# An antibody Fv against a streptococcal DUF551 protein

A tyrosine on a short loop between two strands is the landmark of this site on a DUF551 domain-containing protein from Streptococcus. Hydrophobic side chains lie to one side of it and a run of acidic ones to the other. Every structure and binding outcome here comes from computation, not measurement.

Target sequence: MKWNKLTKRTLTDEEKELYPNCDFMWDGNTPDIGERVLVFSYGEVEVDTWEDFGANGVGFENYDDEVIYWMSLPGSPVEELE

Starting Fv: VH: QVQLVQSGAEVKKPGSSVKVSCKASGGSLSFSRVSWVRQAPGQGLEWMGWIFPDDDVTNYAQKFQGRVIITADESSNTAYMELNSLKSEDTAVYYCAKQTWFYTIIGGEIDIKYEVIWGQGTMVTVSS VL: DIVLTQTPLSLPVSLGDQASISCRSSQSSPQNKPKPKYHWYLQKPGQSPKLLIYKLSNRASGVPDRFSGSGSGTDFTLKISRVEAEDLGVYFCSQSYKGLTETFGAGTKLELK

Folding the sequences together gives this model.
């Protein structure tokens, strides 16, 4: 299994219109909306959900540190076969 | 297996500083927080702050902000806590604690685990 | 500032008794996400603290199953089903909140009557 690194970046002009209450977006390979994944943030490991919060942006429910790592949870037959 | 060995007891005068070391053996400080916690005689535990050595990220308790400096040297596998402007009420045993969150897979499901390993403590006495 | 209120502060027991220790967090915001993580530690005389229970109800490695933890909201409890001599010492509840702070309760001394 491989960790995906996420860092914060500034919003594009289009993103500023979509997410008026958010001042950053995540840069990197992101999970799908609604996906539960394993998160590592500054030594803490937990399961979290990637969500669309409308005007408040897109991201994890519980983690918004400057650097976050994530990986898919095991259990998908398609993921296991690859 | 991982053990944390702290530097020896210290006697200090008010207004001075102390720096306590915490060396890991049998393992690494990587992917873990190192917290510093003190215990005044006959009293409870008081969290001072932590460092995540991999990224050199620190977080301090408000009470100690401006007086405490927590550092780590990954090449020597050692964390440090420095407390400045010492007062008599800083007399305490100072502990380091290595805090590790990790996961295992049991029956195809993620199981989140937590482990905390403590140093033996360092007595710091502040007196005239 | 978060305060953990631990009760009782002293708990006299006989060996074989059940024991129950409670902790309440002053953190009461209905918008607390993630929920704080709650833990229990035991400090035996002359020793460093040792983790007993993490994330409310999970026993740390090597902790006997006579120790259990539970909780709801900001209240959480440690129970010992049958106290043994090695269980004597001071129990601390703690709270960690997603990478920000850690806080300890004042402690409960579990001691023989």
């Amino acid at each position: 299994m491989k960790w995906n690194k996420l860092t914060k970046r500034t919003l594009t002009d289009e993103e500023k219109e979509l997410y008026p209450n958010c001042d950053f977006m995540w840069d990197g390979n992101t999970p799908d909306i609604g996906e539960r994944v394993l998160v590592f943030s500054y030594g803490e490991v937990e399961v979290d959900t990637w969500e669309d919060f409308g005007a408040n942006g897109v991201g994890f429910e519980n983690y918004d540190d400057e650097v976050i790592y994530w990986m898919s949870l095991p259990g998908s037959p398609v993921e296991e076969l690859e | 297996q991982v053990q944390l060995v702290q530097s020896g007891a210290e006697v200090k005068k008010p207004g001075s500083s102390v720096k306590v070391s915490c060396k890991a053996s049998g393992g690494s400080l990587s992917f873990s927080r190192v917290s510093w916690v003190r215990q005044a005689p006959g009293q409870g535990l008081e969290w001072m702050g932590w460092i995540f050595p991999d990224d050199d990220v620190t977080n301090y308790a408000q009470k100690f902000q401006g007086r405490v400096i927590i550092t780590a040297d990954e090449s020597s596998n050692t964390a440090y806590m420095e407390l400045n402007s010492l007062k008599s009420e800083d007399t305490a045993v100072y502990y380091c604690a290595k805090q590790t969150w990790f996961y295992t897979i049991i029956g195809g499901e993620i199981d989140i685990k937590y482990e905390v390993i403590w140093g033996q403590g360092t007595m710091v006495t502040v007196s005239s | 500032d978060i305060v953990l209120t631990q009760t009782p502060l002293s708990l006299p027991v006989s060996l074989g008794d059940q024991a129950s220790i409670s902790c309440r967090s002053s953190q009461s915001s209905p918008q607390n996400k993630p929920k704080p993580k709650y833990h229990w530690y035991l400090q035996k005389p002359g020793q460093s603290p040792k983790l007993l229970i993490y994330k409310l109800s999970n026993r740390a490695s090597g902790v006997p199953d006579r120790f259990s933890g539970s909780g709801s909201g900001t209240d959480f409890t440690l129970k010992i089903s049958r106290v043994e001599a090695e269980d004597l010492g001071v129990y601390f509840c703690s709270q960690s909140y997603k990478g920000l702070t850690e806080t300890f309760g004042a402690g409960t001394k579990l001691e023989l009557k």

Numbering runs sequentially along each chain. Binder residues are marked VH or VL; unmarked ones, such as the landmark Tyr42, belong to the target. Each design is built on and compared with the working design, the best so far.

Design 1. The VH F31I/R33F variant is predicted to bind far worse, and the starting Fv remains the working design. In its CDR-H1, VH Phe31 rests on Phe40 and VH Arg33 hydrogen-bonds to the Tyr42 backbone. A phenylalanine side chain cannot make that bond, but the variant has no reliable pose to show what goes wrong.

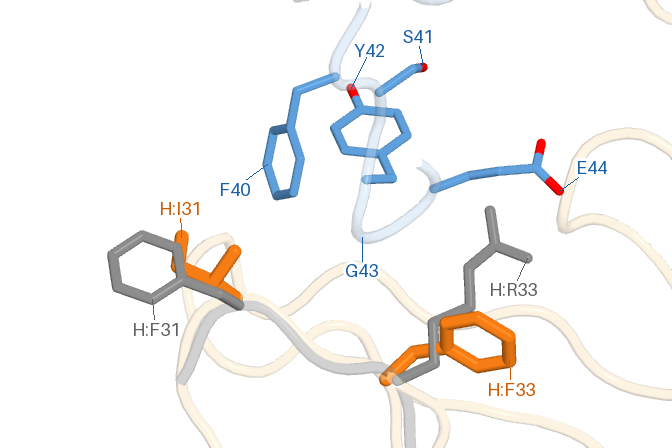
VH R33F/F31I laid onto the earlier pose near Phe40, Tyr42 and Glu44, with old side chains gray, new ones orange and target residues blue. These views use one predicted model apiece and draw its polar contacts as dashes; some don't hold up in repeat predictions, and the text doesn't count them.

Design 2. My guess is that VH F31L/F52W/D55E weakens predicted binding. VH Leu31 only grazes Phe40. In CDR-H2, VH Trp52 covers Phe40, Tyr42 and Gly43 just as phenylalanine does, while VH Glu55 leaves Tyr42 and hardly reaches Tyr69. The looser packing may explain the drop, and none of the changes is kept.

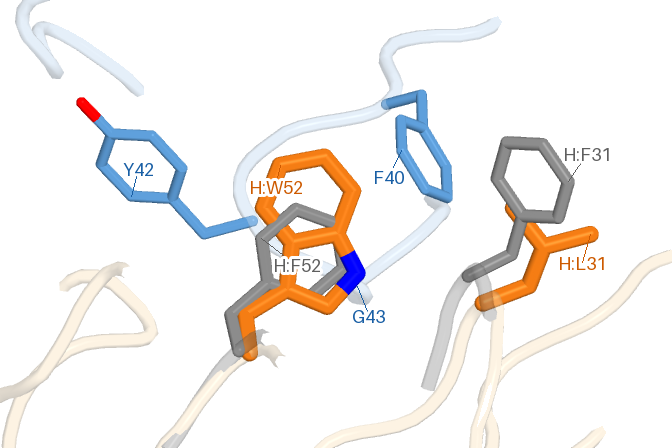
VH F52W/F31L beside Phe40, Tyr42 and Gly43.

Design 3. VH D54L/VL P34R/VL L100K on the binder: predicted binding is up, and this becomes the working design. VH Leu54 packs on Tyr69, where aspartate had no steady contact. In CDR-L1, VL Arg34 trades proline's contact with Asn62 for salt bridges to Glu44 and Asp65 and packing on Tyr63. VL Lys100 brushes Asp65. Positive charge plausibly suits this acidic patch, though the three changes share the credit.

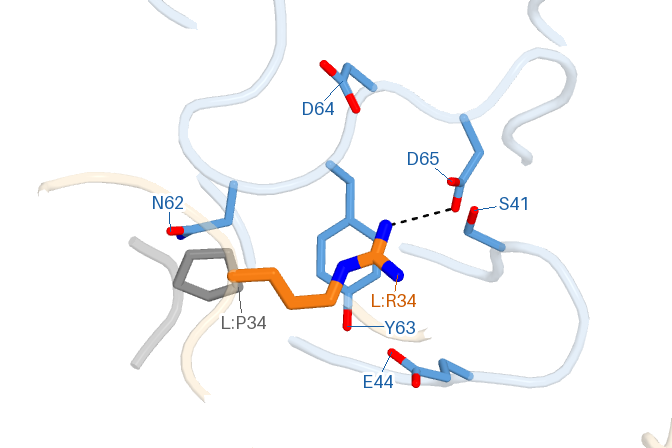
VL P34R among Glu44, Asn62, Tyr63 and Asp65.

Design 4. For VH F31L/F52W, the computed call is unfavorable, so the working design stands. VH Leu31 loses hold of Phe40, and VH Trp52 reaches nothing new. Nearby, VH Leu54 slips off Tyr69 and VH Asp55 off Tyr42, suggesting that the pair unsettles its neighbors.

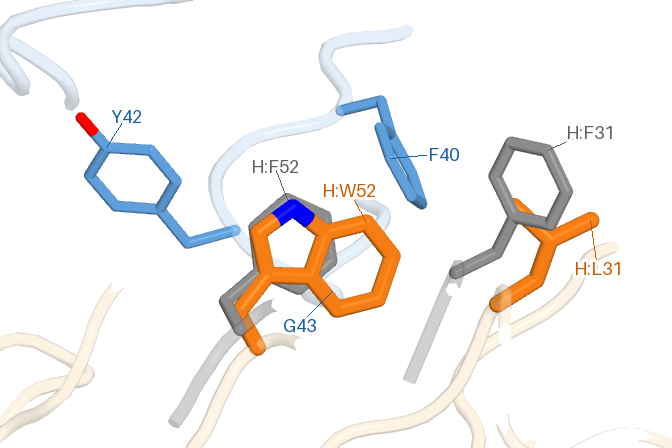
VH F52W/F31L with Phe40, Tyr42 and Gly43.

Design 5. Here's the takeaway for VH F52N/Y103L/I112K: predicted binding deteriorates sharply, and the changes are dropped. VH Phe52 covers the Tyr42 loop, while in CDR-H3 VH Tyr103 lies on Leu38, Val45 and Met71, and VH Ile112 on Val45. No dependable pose emerges, perhaps because smaller or polar side chains weaken both hydrophobic footholds at once.

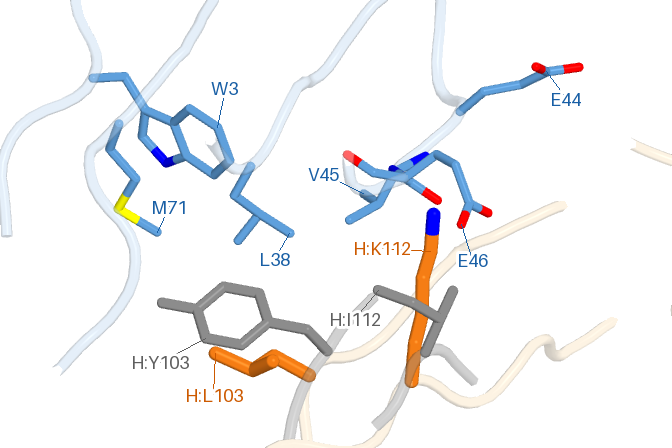
VH Y103L/I112K laid onto the earlier pose near Leu38, Val45 and Met71.

Design 6. The VH W50L/F102L/Y103D variant is expected to bind far worse and is set aside. The leucines lose VH Trp50's packing on Tyr42 and VH Phe102's light touch on Val45. VH Asp103 keeps Leu38 but gives up Val45 and Met71. A short, charged side chain is probably a poor cover for that greasy surface, and new VL contacts do not compensate.

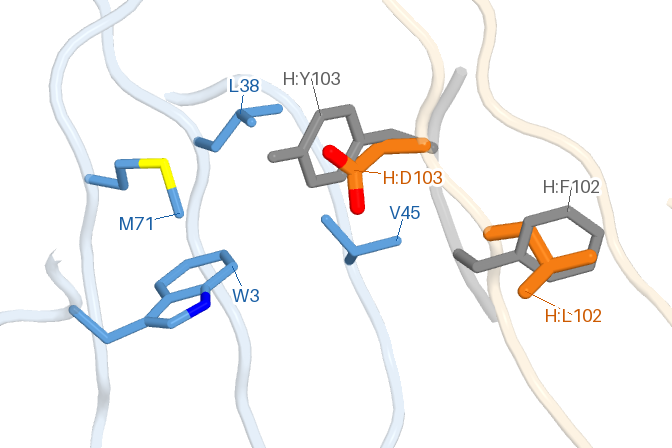
VH Y103D/F102L beside Leu38, Val45 and Met71.

Design 7. My guess is that VH F31A/R33K leaves predicted binding about unchanged; it is not carried forward. Even alanine at VH 31 reaches Phe40, so a ring seems dispensable there. VH Lys33 packs on Tyr42 but lacks arginine's backbone hydrogen bond and its salt bridge to Glu44. Keeping a positive charge near the acids may be enough.

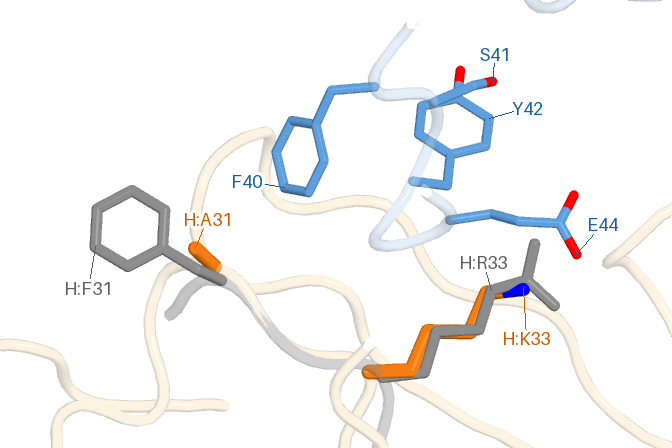
VH R33K/F31A near Phe40, Tyr42 and Glu44.

Design 8. VH F52W/D55E on the binder: computed binding is up, giving a new working design. The larger ring of VH Trp52 now adds Ser41 and Tyr69 to its footprint. VH Glu55, one carbon longer than aspartate, leaves Tyr42 and forms a salt bridge with Lys5 while retaining the hydrogen bond to Tyr69. Design 2 also contains this pair, but with VH Leu31 and without design 3's changes, so context appears to matter.

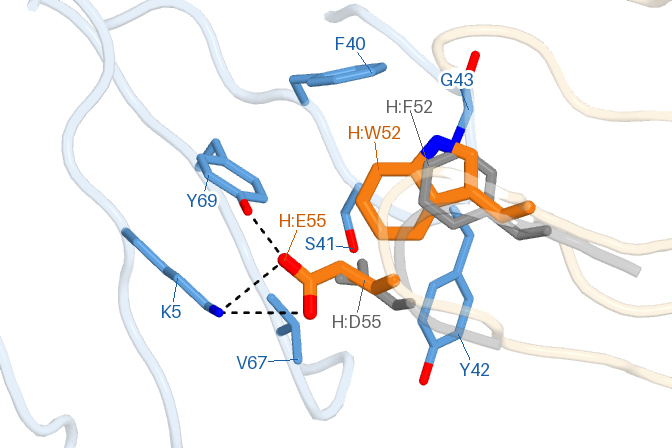
VH F52W/D55E among Lys5, Phe40, Tyr42 and Tyr69.

Design 9. For VH G107D/VH I110V/VL K35R, the modelled call is neutral, and the working design stays. Neither VH 107 nor VL 35 holds the target steadily before or after. Valine at VH 110, a methyl shorter than isoleucine, keeps Pro74 but lets go of Leu38 and Val47, apparently at little cost.

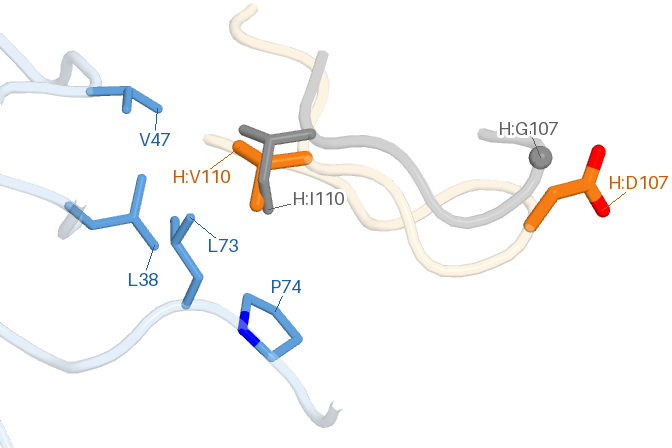
VH I110V/G107D near Leu38, Val47 and Pro74.

Design 10. The takeaway for VH F31L/VH I110V/VL K35R: predicted binding holds steady, and nothing is adopted. VH Leu31 now packs on Phe40 as phenylalanine does, so leucine is tolerated in this setting. VH Val110 merely skims its hydrophobic patch, and VL Arg35 finds no steady partner.

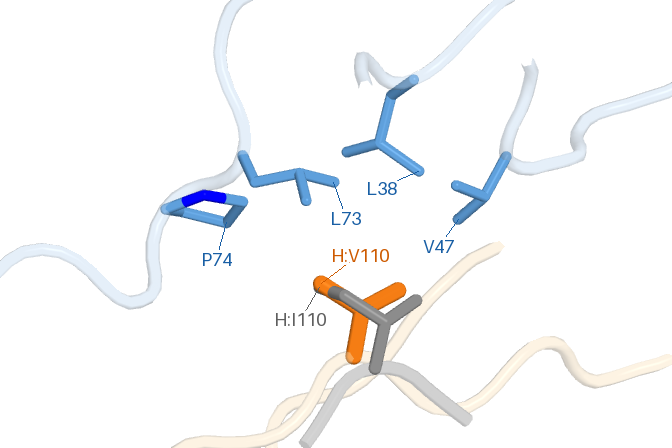
VH I110V beside Leu38, Val47, Leu73 and Pro74.

Design 11. The VH Q99E/I110V variant is predicted to bind about equally and is not kept. VH 99 has no lasting contact as either amide or acid. VH Val110 shifts from Leu38 and Val47 toward Leu73, still touching Pro74. Its changing partners suggest a forgiving edge of the interface.

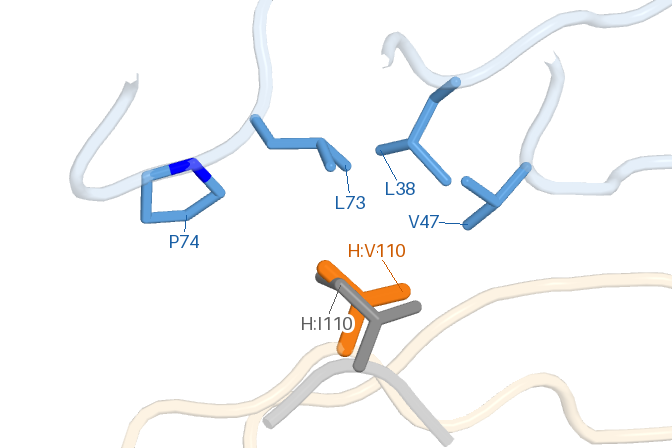
VH I110V with Leu38, Val47, Leu73 and Pro74.

Design 12. My guess is that VH E55V/VL K37R/VL K100S greatly weakens modelled binding, so the working design stands. VH Val55 can neither pair with Lys5 nor hydrogen-bond to Tyr69. VL Arg37 preserves lysine's salt bridge to Glu44, while VL Ser100 loses faint contacts with Tyr42 and Asp65. VH Arg33 also releases the Tyr42 backbone. Losing the glutamate is a likely cause, though it is not isolated.

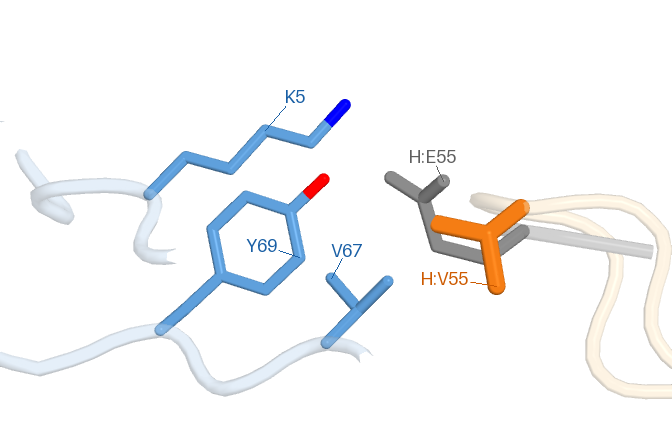
VH E55V near Lys5, Val67 and Tyr69.

Design 13. VH F31L/VH I110V/VL K98D on the binder: predicted binding is up, and this becomes the working design. VH Leu31 stays on Phe40, and VH Val110 keeps only Val47. Both appear in the neutral design 10, which points toward VL K98D, yet this CDR-L3 position makes no steady contact before or after. The effect may be indirect: VL Lys33 gains packing and a backbone hydrogen bond with Asp64, and VL Lys100 settles on Tyr42.

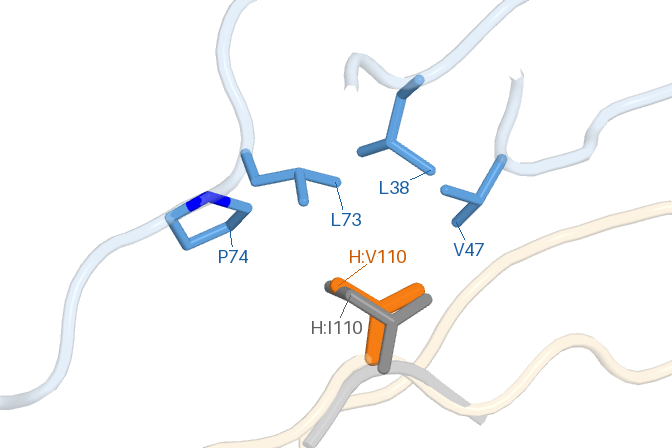
VH I110V among Leu38, Val47, Leu73 and Pro74.

Design 14. For VL R34G/S96T, the predicted call is unfavorable, and neither change is kept. VL Gly34 makes a backbone hydrogen bond to Asn62 but forfeits arginine's salt bridges to Glu44 and Asp65 and its packing on Tyr63. VL Thr96 grazes Glu44 just as serine does, making the missing arginine the likelier explanation.

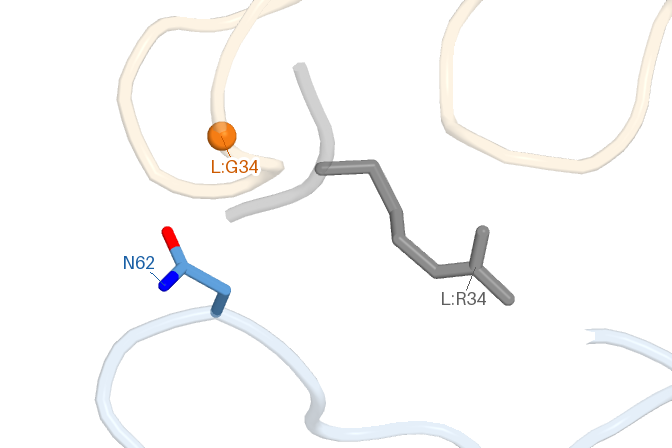
VL R34G near Asn62, with the old binder laid onto the new pose.

Design 15. The takeaway for VH L54Q/VH V110I/VL G99S: computed binding deteriorates greatly, and the working design stays. VH Gln54 hydrogen-bonds to Tyr69 but lacks leucine's packing on Phe40. VH Ile110 regains Pro74, and VL Ser99 hydrogen-bonds to Glu44, which glycine only brushed. Meanwhile, VL Lys33 and VL Lys37 lose hydrogen bonds to Asp64 and Tyr63. The serine may disturb this polar network, but the contacts do not readily explain so large a drop.

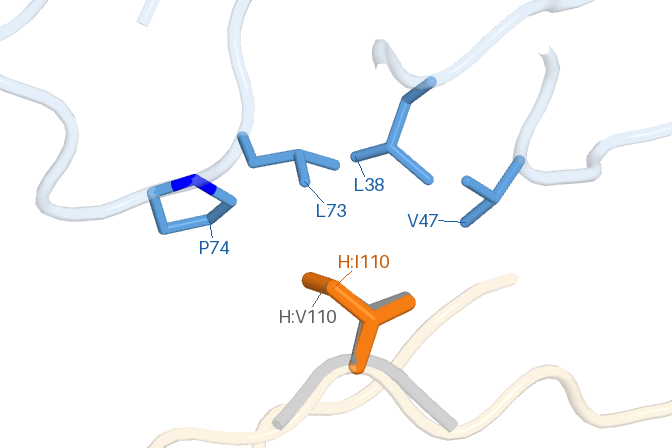
VH V110I beside Leu38, Val47, Leu73 and Pro74.

Design 16. The VH L31E/VH R33F/VL S96N variant is expected to bind worse and is discarded. VH Glu31 scarcely meets Phe40, and VL Asn96 loses serine's slight contact with Glu44. VH Phe33 packs on Tyr42 and Gly43 but surrenders arginine's backbone hydrogen bond and salt bridge. As design 1 also suggests, a ring seems a poor substitute for positive charge here.

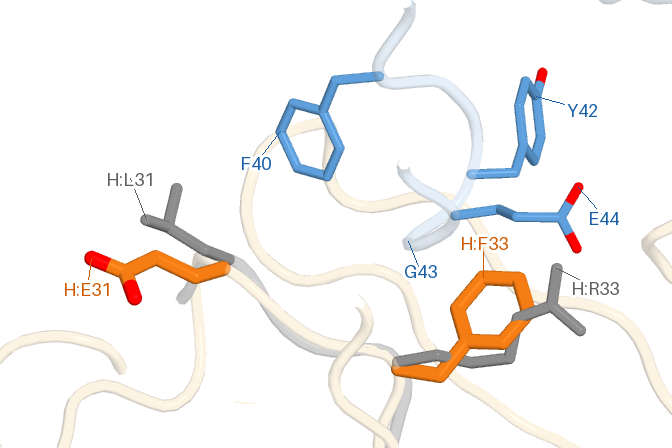
VH R33F/L31E near Phe40, Tyr42, Gly43 and Glu44.

Design 17. My guess is that VH W52F/VL K33H/VL R34P weakens predicted binding, so it is not adopted. VH Phe52 falls short of Ser41 and Tyr69, and VH Glu55 loses Lys5, hinting that the tryptophan helps position it. VL His33 lacks lysine's hydrogen bonds with Phe60 and Asp64. VL Pro34 packs on Asn62 and Tyr63 but cannot form salt bridges.

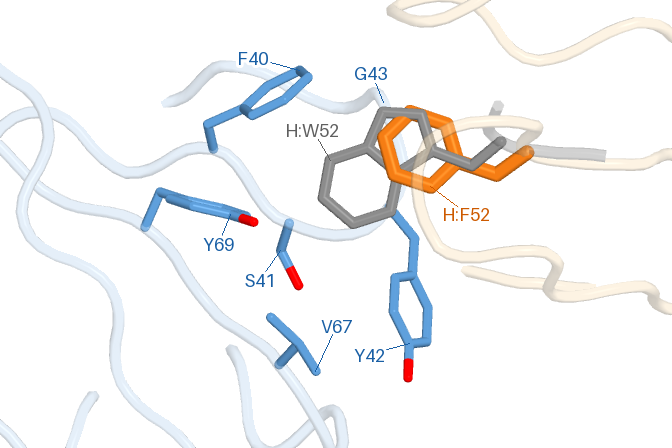
VH W52F among Phe40, Ser41, Tyr42 and Tyr69.

Design 18. VH R33M/VH W101K/VL G99L on the binder: predicted binding is far down, and the working design stands. The changes remove VH Arg33's polar bonds, replace VH Trp101's broad face on Glu44 and Val45, and add bulk at VL 99 beside Tyr42 and Glu44. Without a trustworthy pose, their effects cannot be separated.

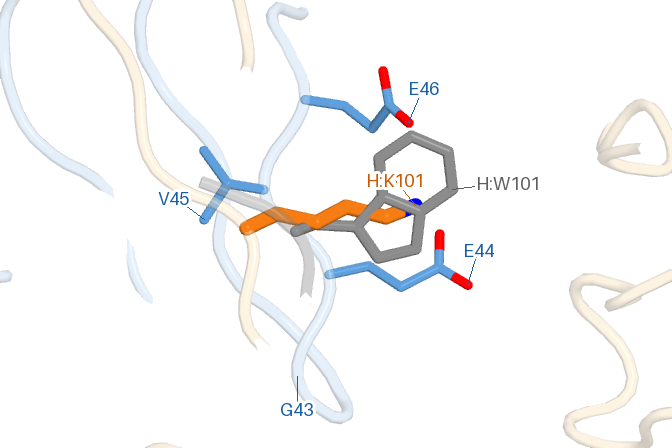
VH W101K beside Gly43, Glu44, Val45 and Glu46.

The best design overall is design 13, which carries VH F31L/F52W/D54L/D55E/I110V and VL P34R/K98D/L100K. It is predicted to bind far better than the starting Fv, with a confidently modelled interface.

Final Fv: VH: QVQLVQSGAEVKKPGSSVKVSCKASGGSLSLSRVSWVRQAPGQGLEWMGWIWPLEDVTNYAQKFQGRVIITADESSNTAYMELNSLKSEDTAVYYCAKQTWFYTIIGGEVDIKYEVIWGQGTMVTVSS VL: DIVLTQTPLSLPVSLGDQASISCRSSQSSPQNKRKPKYHWYLQKPGQSPKLLIYKLSNRASGVPDRFSGSGSGTDFTLKISRVEAEDLGVYFCSQSYDGKTETFGAGTKLELK

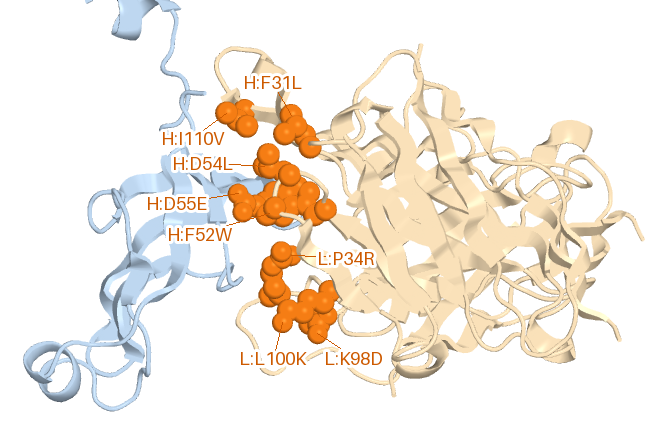
The whole final complex, with the target pale blue, the binder pale orange and side chains that differ from the start as orange spheres.

The predictions favor a binder that matches each part of this site, although most positions are only ever changed in combination. Around Phe40, Tyr42 and Tyr69, they favor tryptophans at VH 50 and 52, leucine at VH 54, and a glutamate at VH 55 long enough to reach Lys5. The strand surface of Leu38, Val45 and Met71 suits the large aromatics VH Trp101 and VH Tyr103, backed by VH Ile112.

The acidic side, from Glu44 and Glu46 to Asp64 and Asp65, suits long basic side chains: arginine at VH 33 and VL 34, and lysine at VL 33, 37 and 55. Aspartate at VL 98 accompanies a predicted gain for unclear reasons. VH 110 accepts valine or isoleucine, and VH 31 takes several nonpolar residues, depending on its neighbors. The predictions argue against shrinking the central aromatics, putting polar groups on the hydrophobic patches, enlarging VL Gly99, or removing the charges that face Lys5, Glu44 and Asp65.